User: The target is UPF0102 protein A2Z11_01540, from the Microgenomates group.

Target sequence: MVDKQKTGKKGEDLAVLLLRKEGYKILDRNFHSRFGEIDIVAIDGDTLVFVEVKTRWSKEYGRPEESISPRKIRSITKVGQYYVAIREGLPQSERIDLVAIEIDENGKVARKELIKNISGW

Starting nanobody, numbered sequentially: EVQLVESGGGLVQPGGSLTLSCAASGFIFALHNFAWYRQAPGKKRELVAAIERSGTSKYMDSVKGRFTISRDNAKNSVYLQMNSLRAEDTAVYYCARVFFFFTGLDSWGQGTLVTVSS

In silico complex, binder last:
């Protein structure tokens, strides 16, 4: 139980490092509202980016998730619209990105991937 | 209460032009994205053009180069300039407030009829 909480935090920390390496500016982590939460809020150039982080151990059962469910996209959308309503000086273009972190049985990072604009039109 | 009121529809000959307007009220206009949708009789409602808070616009392929969406944050208004109209553009046109990423429609107007007929 405790290991899953530490694993989630490790995945988000790794995601922040990856995003910074890719030139993103991190604005917030774990932003919460009554509509849900956003794992990371960042800026990539002139775009406000809402980032979902998924952390997996090895090859979990079922299909690999390289997308965000429609329900989660709706939640991120509502939280994101709230975010821009209460903040100033933000970029006026928006995007959702996904960071997928795979951690092997030894606790090492097996894969880390940034998937840009997963909710595009 | 959120209101979107379309105007500017009418009867026009093929090759003609119309400007549709959408007046918005009941919310902070500058914080939202907008789109024009249309629905012809017996067809599904389809996205025609969309405009983000930034002013960035997107168009369906069949109207690209003929239609221009714009917004005026000072007048709380969205516009659709339609040029080189064709019979297949005949439809009721709806102004919509849309969620970020166009994941769903939040609110619609009542629509304005555009008829392109020789």
């Amino acid at each position: 139980m405790v290991d899953k909480q530490k694993t989630g935090k490790k995945g988000e920390d790794l995601a922040v490092l990856l995003l910074r390496k890719e030139g993103y500016k991190i604005l917030d982590r774990n932003f919460h509202s009554r509509f849900g939460e956003i794992d990371i809020v960042a800026i990539d150039g002139d775009t406000l980016v809402f980032v979902e982080v998924k952390t997996r151990w090895s090859k979990e059962y079922g299909r690999p998730e390289e997308s965000i469910s429609p329900r989660k996209i709706r939640s991120i959308t509502k939280v994101g619209q709230y975010y821009v309503a209460i903040r100033e000086g933000l970029p006026q273009s928006e995007r959702i990105d996904l960071v997928a972190i795979e951690i092997d049985e030894n606790g090492k990072v097996a894969r880390k991937e940034l998937i840009k604009n997963i909710s595009g039109w | 209460e959120v209101q979107l009121v379309e105007s500017g529809g009418g009867l026009v000959q093929p090759g003609g032009s119309l400007t549709l307007s959408c007046a918005a009220s009941g919310f902070i206009f500058a914080l939202h994205n907008f789109a024009w949708y249309r629905q012809a009789p017996g067809k599904k409602r389809e996205l025609v053009a969309a405009i983000e808070r930034s002013g960035t616009s997107k168009y369906m392929d069949s109207v690209k180069g003929r239609f221009t969406i714009s917004r005026d944050n000072a007048k709380n208004s969205v516009y659709l300039q339609m040029n080189s109209l064709r019979a297949e553009d005949t439809a009721v046109y709806y102004c919509a407030r849309v969620f970020f990423f166009f994941t769903g429609l939040d609110s619609w107007g009542q629509g304005t009829l555009v008829t392109v007929s020789s």

Reply: All structures and binding outcomes here are computed, and none has been checked by experiment.

User: What does arginine in place of the binder's Phe100 do?

Reply: It is expected to reduce affinity. In CDR3, Phe100 lies against the target's Gly80, Gln81, Val84 and Glu94, a partly nonpolar patch that may suit a charge poorly. The variant cannot be placed reliably, so the starting design remains the template.

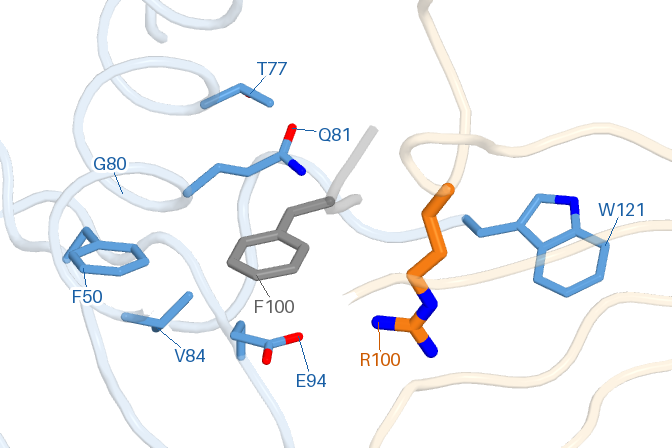
Arginine (orange) in place of Phe100 (gray), overlaid on the template's pose, with target residues including Gln81 and Val84 in blue. Here and below, any dashes link polar atoms that lie close in one sampled model; the text counts only contacts that most of the models share.

User: And lysine in place of Glu52, with leucine in place of Val98?

Reply: This variant is expected to be a weaker binder. Glu52 in CDR2 sits near the target's like-charged Glu94, while Val98 in CDR3 makes no lasting contact. Reversing the charge looks helpful, but no dependable pose emerges to explain the loss.

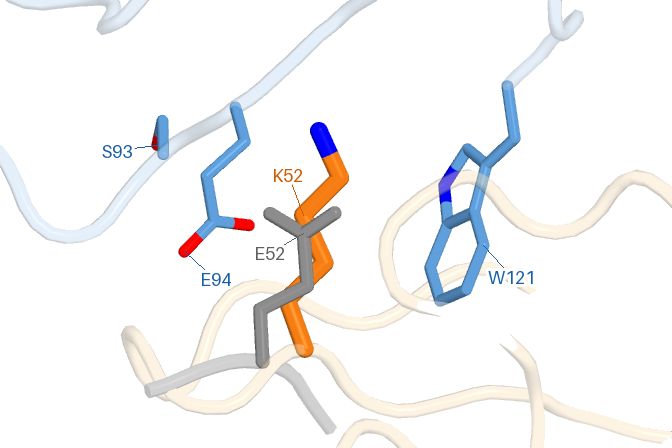
Lysine in place of Glu52, with target Ser93, Glu94 and Trp121.

User: What about asparagine in place of Arg53?

Reply: A weaker binder is expected. This CDR2 arginine rests against the target's Val84 and Gln92, hydrogen-bonds to the Pro91 backbone and forms a salt bridge with Glu94. Asparagine is neutral and probably too short to substitute, though its placement is uncertain.

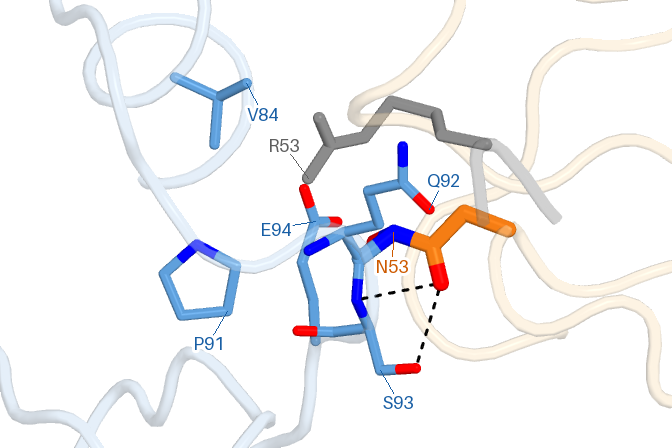
Asparagine in place of Arg53, with target Val84, Pro91 and Glu94.

User: Leucines in place of both Phe99 and Gly104?

Reply: Together these CDR3 mutations are expected to enhance affinity, and the variant becomes the template. Leu99 keeps the contact with target Thr77 and adds Gln81, while position 104 still has no consistent partner. Binder Leu31 gains a backbone hydrogen bond to target Gln81, and Phe100 reaches target Phe50. The loops may settle better, but neither mutation can be credited alone.

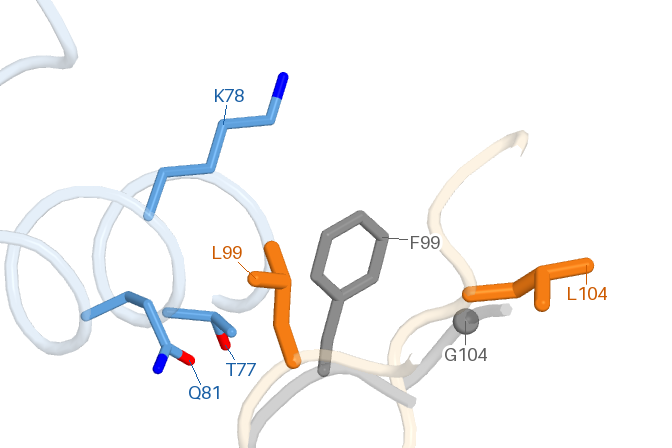
Leucines in place of Phe99 and Gly104, with target Thr77, Lys78 and Gln81.

User: How does tyrosine in place of His32 fare?

Reply: It is expected to make a stronger binder and is carried forward. His32 in CDR1 only grazes the target's Gln81, whereas the larger ring lies against it, plausibly covering that helix better. Binder Leu104 also now meets target Lys78.

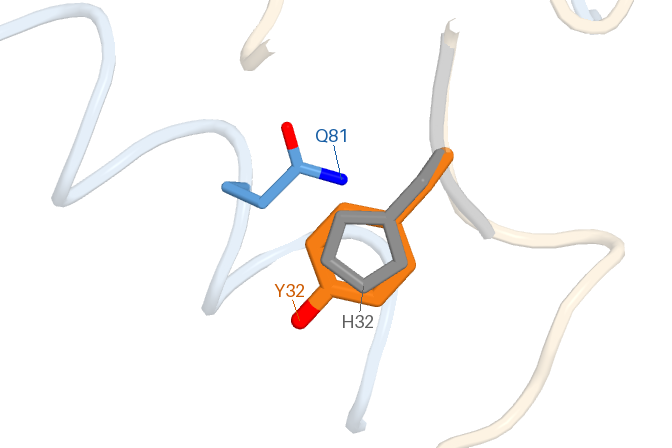
Tyrosine in place of His32, with target Gln81.

User: Lysine in place of Glu52, with leucine in place of Phe100?

Reply: The pair is expected to enhance affinity, and both join the template. Glu52 by now touches the target's Trp121; lysine keeps that contact and adds a hydrogen bond to its backbone. Leu100 retains target Gly80, Gln81 and Glu94 but gives up Phe50 and Val84, while binder Leu31 and Arg53 pick up Val84. Removing a negative charge near Glu94 may also help, though the two mutations' shares are unknown.

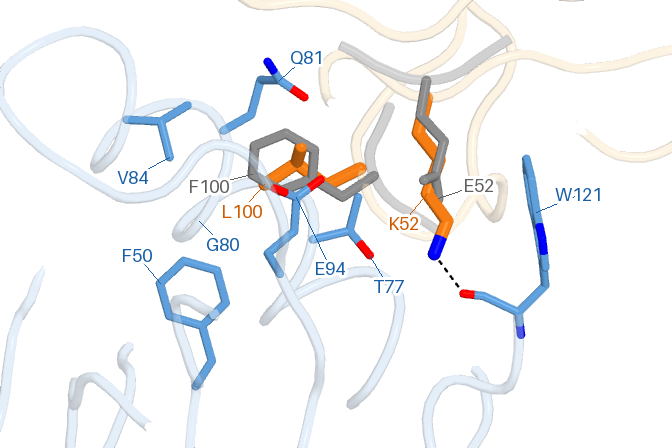
Leucine in place of Phe100 and lysine in place of Glu52, with target Gln81, Glu94 and Trp121.

User: Aspartate in place of Tyr32, plus lysine in place of Arg53?

Reply: This is expected to be a much weaker binder, with no trustworthy pose. Aspartate removes the ring lying on target Gln81. Lysine stays positive but lacks arginine's broad hydrogen-bonding head, which may be needed to engage target Pro91 and Glu94 together. Either loss could be responsible.

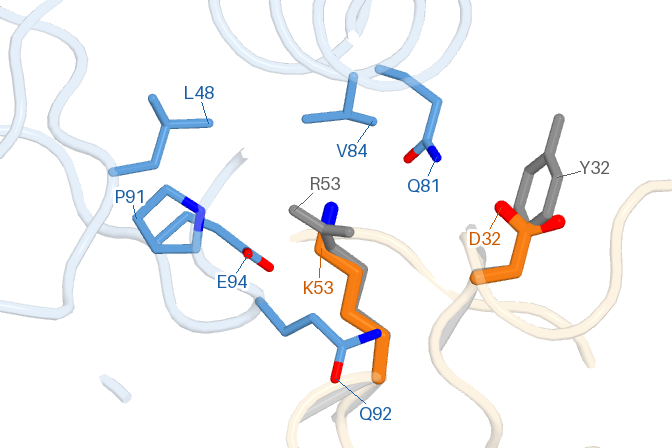
Lysine in place of Arg53 and aspartate in place of Tyr32, overlaid on the template's pose, with target Gln81, Pro91 and Glu94.

User: Threonine in place of Ser57?

Reply: Affinity is expected to stay about the same, so the template keeps serine. Either side chain at this CDR2 position merely brushes target Trp121, apparently leaving the extra methyl little to do. Binder Leu31 loses its contact with target Val84.

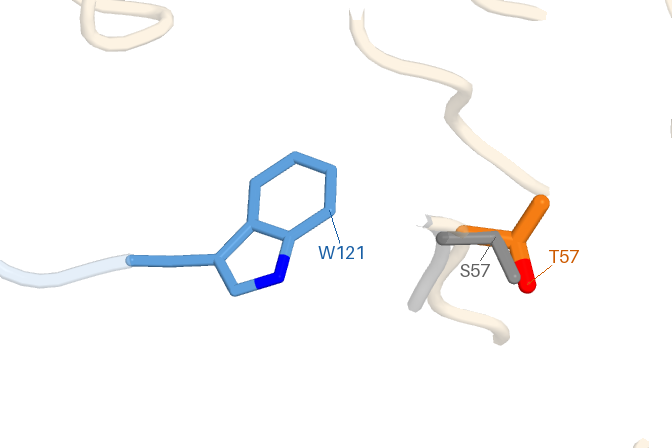
Threonine in place of Ser57, with target Trp121.

User: What of alanine in place of Thr56 and isoleucine in place of Leu100?

Reply: Little change in affinity is expected, and the template stands. Alanine in CDR2 gives up most of threonine's contact with target Trp121, and binder Leu31 leaves target Val84. Isoleucine reproduces leucine's contacts, suggesting that either aliphatic shape fits.

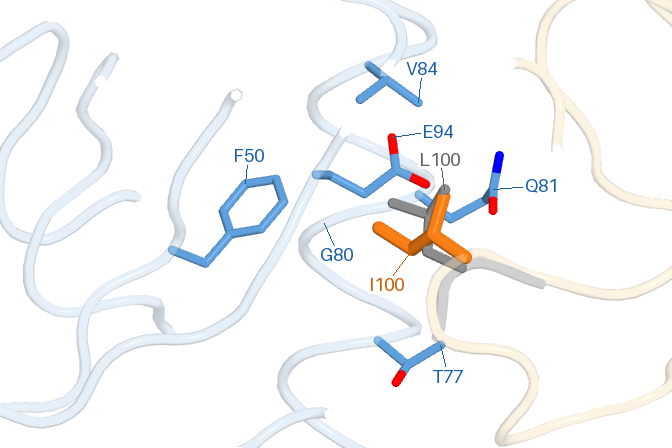
Isoleucine in place of Leu100, with target Gly80, Gln81 and Glu94.

User: Tryptophan in place of Lys52, with methionine in place of Ser54?

Reply: These CDR2 mutations are expected to reduce affinity sharply. Tryptophan still touches target Trp121 but loses the hydrogen bond to its backbone. Methionine keeps target Ser93 but not Gln92, and binder Arg53 slips off target Val84. Added bulk on either side of Arg53 may disturb the loop's fit.

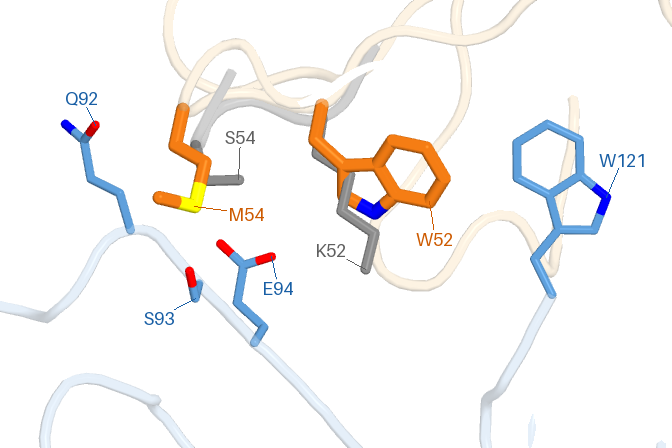
Methionine in place of Ser54 and tryptophan in place of Lys52, with target Gln92, Ser93 and Trp121.

User: And threonine in place of Leu100?

Reply: The variant is expected to be a weaker binder. Threonine hydrogen-bonds to the target's Thr77 backbone but loses Gly80. Binder Arg53 gains a hydrogen bond to target Gln92, Phe101 trades target Ser119 for Ile76, and Leu31 loses target Val84. The new polar bonds seemingly fail to repay the lost nonpolar packing.

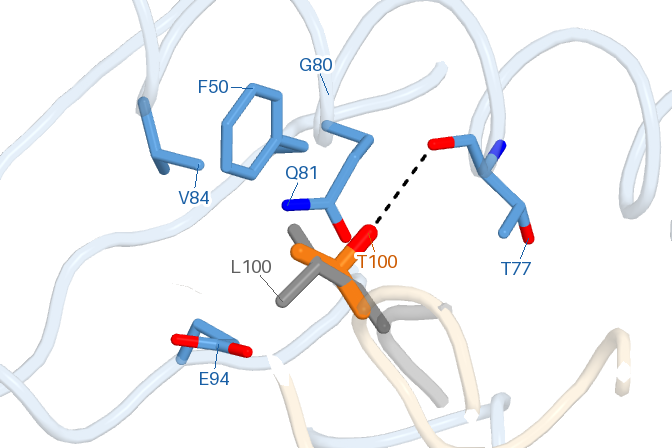
Threonine in place of Leu100, with target Thr77, Gly80 and Gln81.

User: Valine in place of Phe101?

Reply: That mutation is expected to reduce affinity greatly. The CDR3 ring spans the target's Phe50, Thr77, Glu94, Arg95, Ile96 and Ser119, where helix meets strands. Valine cannot reach Phe50 or Ser119, and although binder Leu100 gains target Val84, the site probably stays underfilled.

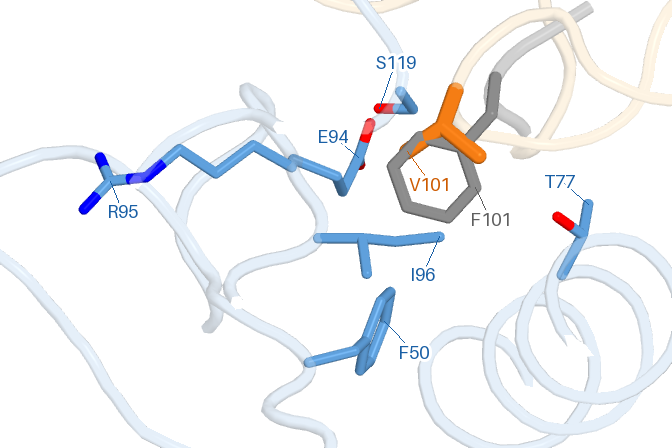
Valine in place of Phe101, with target Phe50, Ile96 and Ser119.

User: How about serine in place of Arg53 and asparagine in place of Thr56?

Reply: A far weaker binder is expected, and its position on the target is unresolved. Serine cannot form the salt bridge to target Glu94. That seems the likelier cause, since Thr56, which lies on target Trp121, gives way to alanine in another variant with little overall effect.

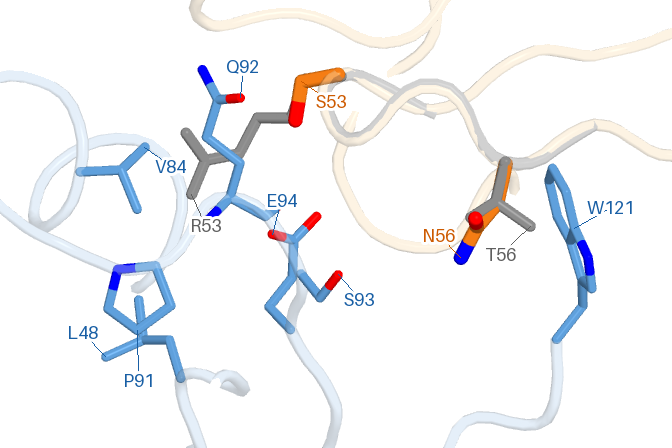
Serine in place of Arg53 and asparagine in place of Thr56, overlaid on the template's pose, with target Glu94 and Trp121.

User: Phenylalanine in place of Tyr32, with leucine in place of Val98?

Reply: The combination is expected to reduce affinity. The contacts do not explain why: the ring still meets target Gln81, and position 98 still has no stable partner. Both variants with Leu98 fare worse, which casts suspicion on it, but the missing hydroxyl could also matter.

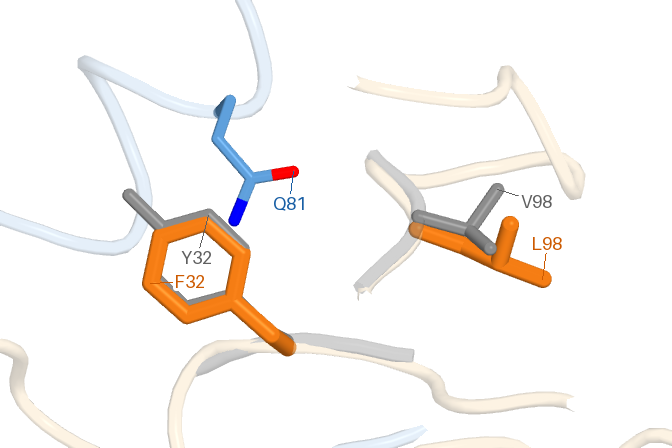
Phenylalanine in place of Tyr32 and leucine in place of Val98, with target Gln81.

User: Methionine in place of Ser54 and glycine in place of Phe101?

Reply: This variant is expected to be a much weaker binder and has no clear binding arrangement. Glycine removes the whole side chain that reaches target Phe50 and Ile96, which could suffice given the valine result. Methionine may also fit poorly beside target Gln92 and Ser93.

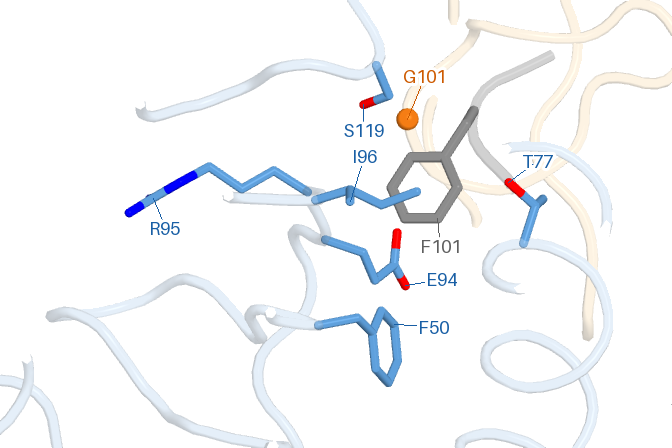
Glycine in place of Phe101, with target Phe50, Thr77 and Ile96.

User: Tyrosine in place of Arg53, with glutamine in place of Ser54?

Reply: They are expected to reduce affinity steeply, and the new contacts cannot be assigned. Tyrosine offers bulk but no positive charge for target Glu94, while glutamine may crowd the target loop at Gln92 and Ser93.

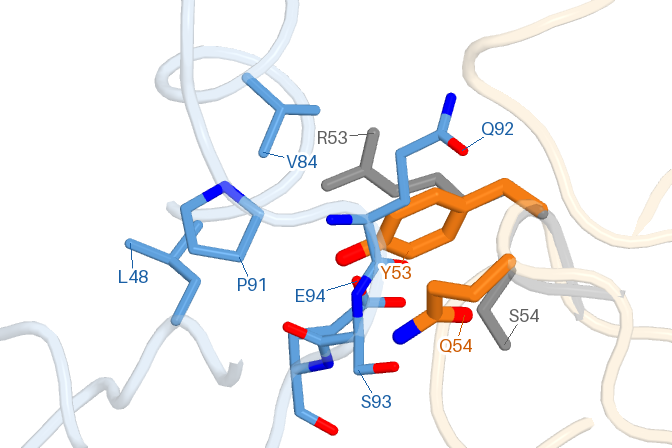
Tyrosine in place of Arg53 and glutamine in place of Ser54, overlaid on the template's pose, with target Gln92, Ser93 and Glu94.

User: What does asparagine in place of Arg53 do on the current template?

Reply: Here it is expected to give a far weaker binder, again without a settled pose. The mutations adopted so far apparently cannot make up for arginine's links to target Pro91 and Glu94.

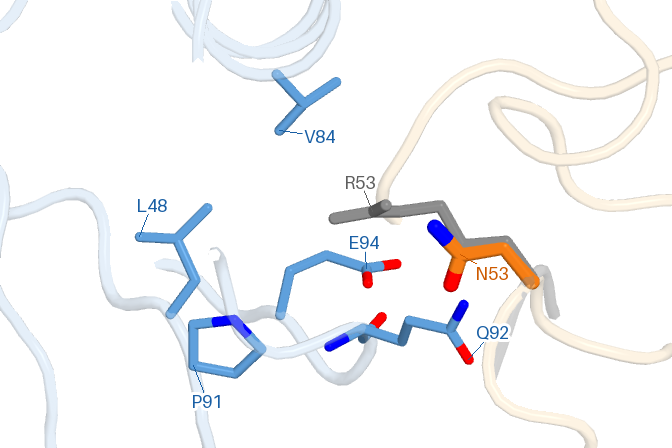
Asparagine in place of Arg53, with target Pro91, Gln92 and Glu94.

User: Asparagine in place of Phe101, plus leucine in place of Phe102?

Reply: These are expected to reduce affinity severely. Asparagine exchanges the ring's broad packing for a hydrogen bond to target Thr77, whereas Leu102 keeps the contact with target Trp121. Binder Thr103 loses target Ile73 and Thr77, and Leu31 loses target Val84. Position 101 is the likelier source of the damage.

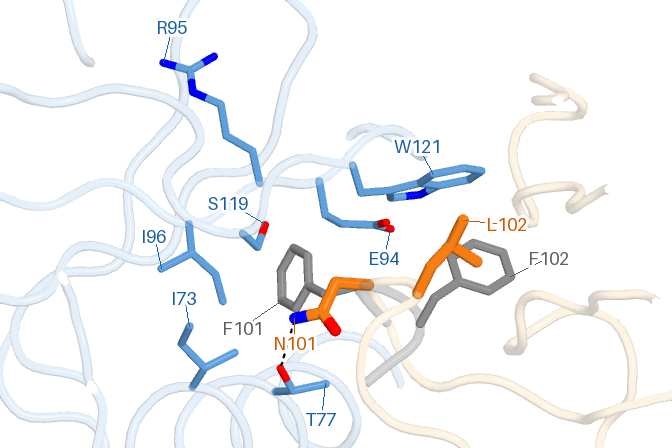
Asparagine in place of Phe101 and leucine in place of Phe102, with target Thr77, Ile96 and Trp121.

User: Prolines in place of Leu99 and Leu104?

Reply: The result is expected to be a weaker binder. Pro99 only skims target Thr77 and Gln81. Leu104 by now covers target Arg74, Thr77 and Lys78, of which proline keeps just Arg74, and binder Thr103 loses target Ile73 and Thr77. Proline's constrained backbone may draw CDR3 away from the helix.

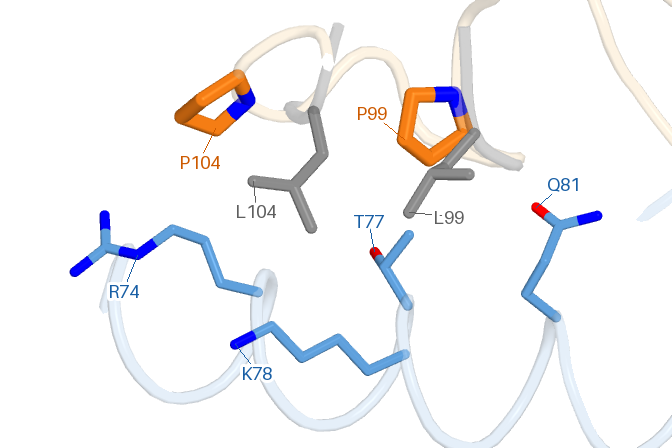
Prolines in place of Leu99 and Leu104, with target Arg74, Thr77, Lys78 and Gln81.

User: Which design comes out best overall?

Reply: The template carrying Tyr32, Lys52, Leu99, Leu100 and Leu104, which is expected to be a much stronger binder than the starting design. Its interface is predicted with confidence.

Its sequence: EVQLVESGGGLVQPGGSLTLSCAASGFIFALYNFAWYRQAPGKKRELVAAIKRSGTSKYMDSVKGRFTISRDNAKNSVYLQMNSLRAEDTAVYYCARVLLFFTLLDSWGQGTLVTVSS

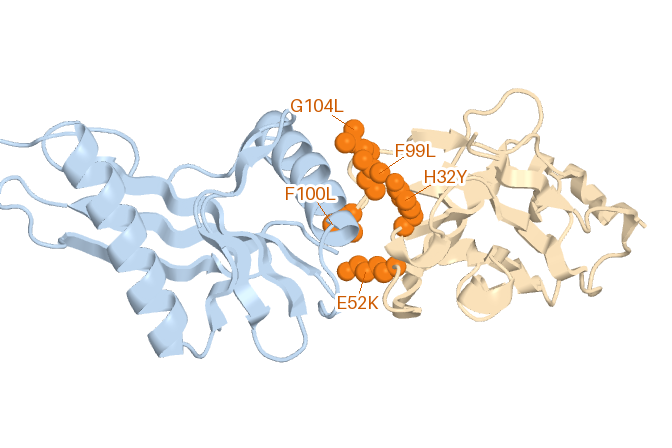
The whole complex, with the target pale blue, the binder pale orange and side chains that differ from the start as orange spheres.

User: What does this target want from a binder?

Reply: The predictions favor two anchors: arginine at binder position 53, engaging target Glu94 and the Pro91 backbone, and phenylalanine at 101, filling the site around target Phe50 and Ile96.

Along the target helix, they favor tyrosine at 32, leucine or isoleucine at 100, and the leucine pair at 99 and 104. Beside target Trp121 they favor lysine at 52, though its benefit appears only together with Leu100. Positions 56 and 57 seem tolerant of small changes.

They disfavor replacing Arg53, shrinking Phe101, and putting a polar or charged side chain at 100. On the less certain evidence of paired mutations, they also disfavor added bulk at 52 and 54, leucine at 98, and prolines at 99 and 104.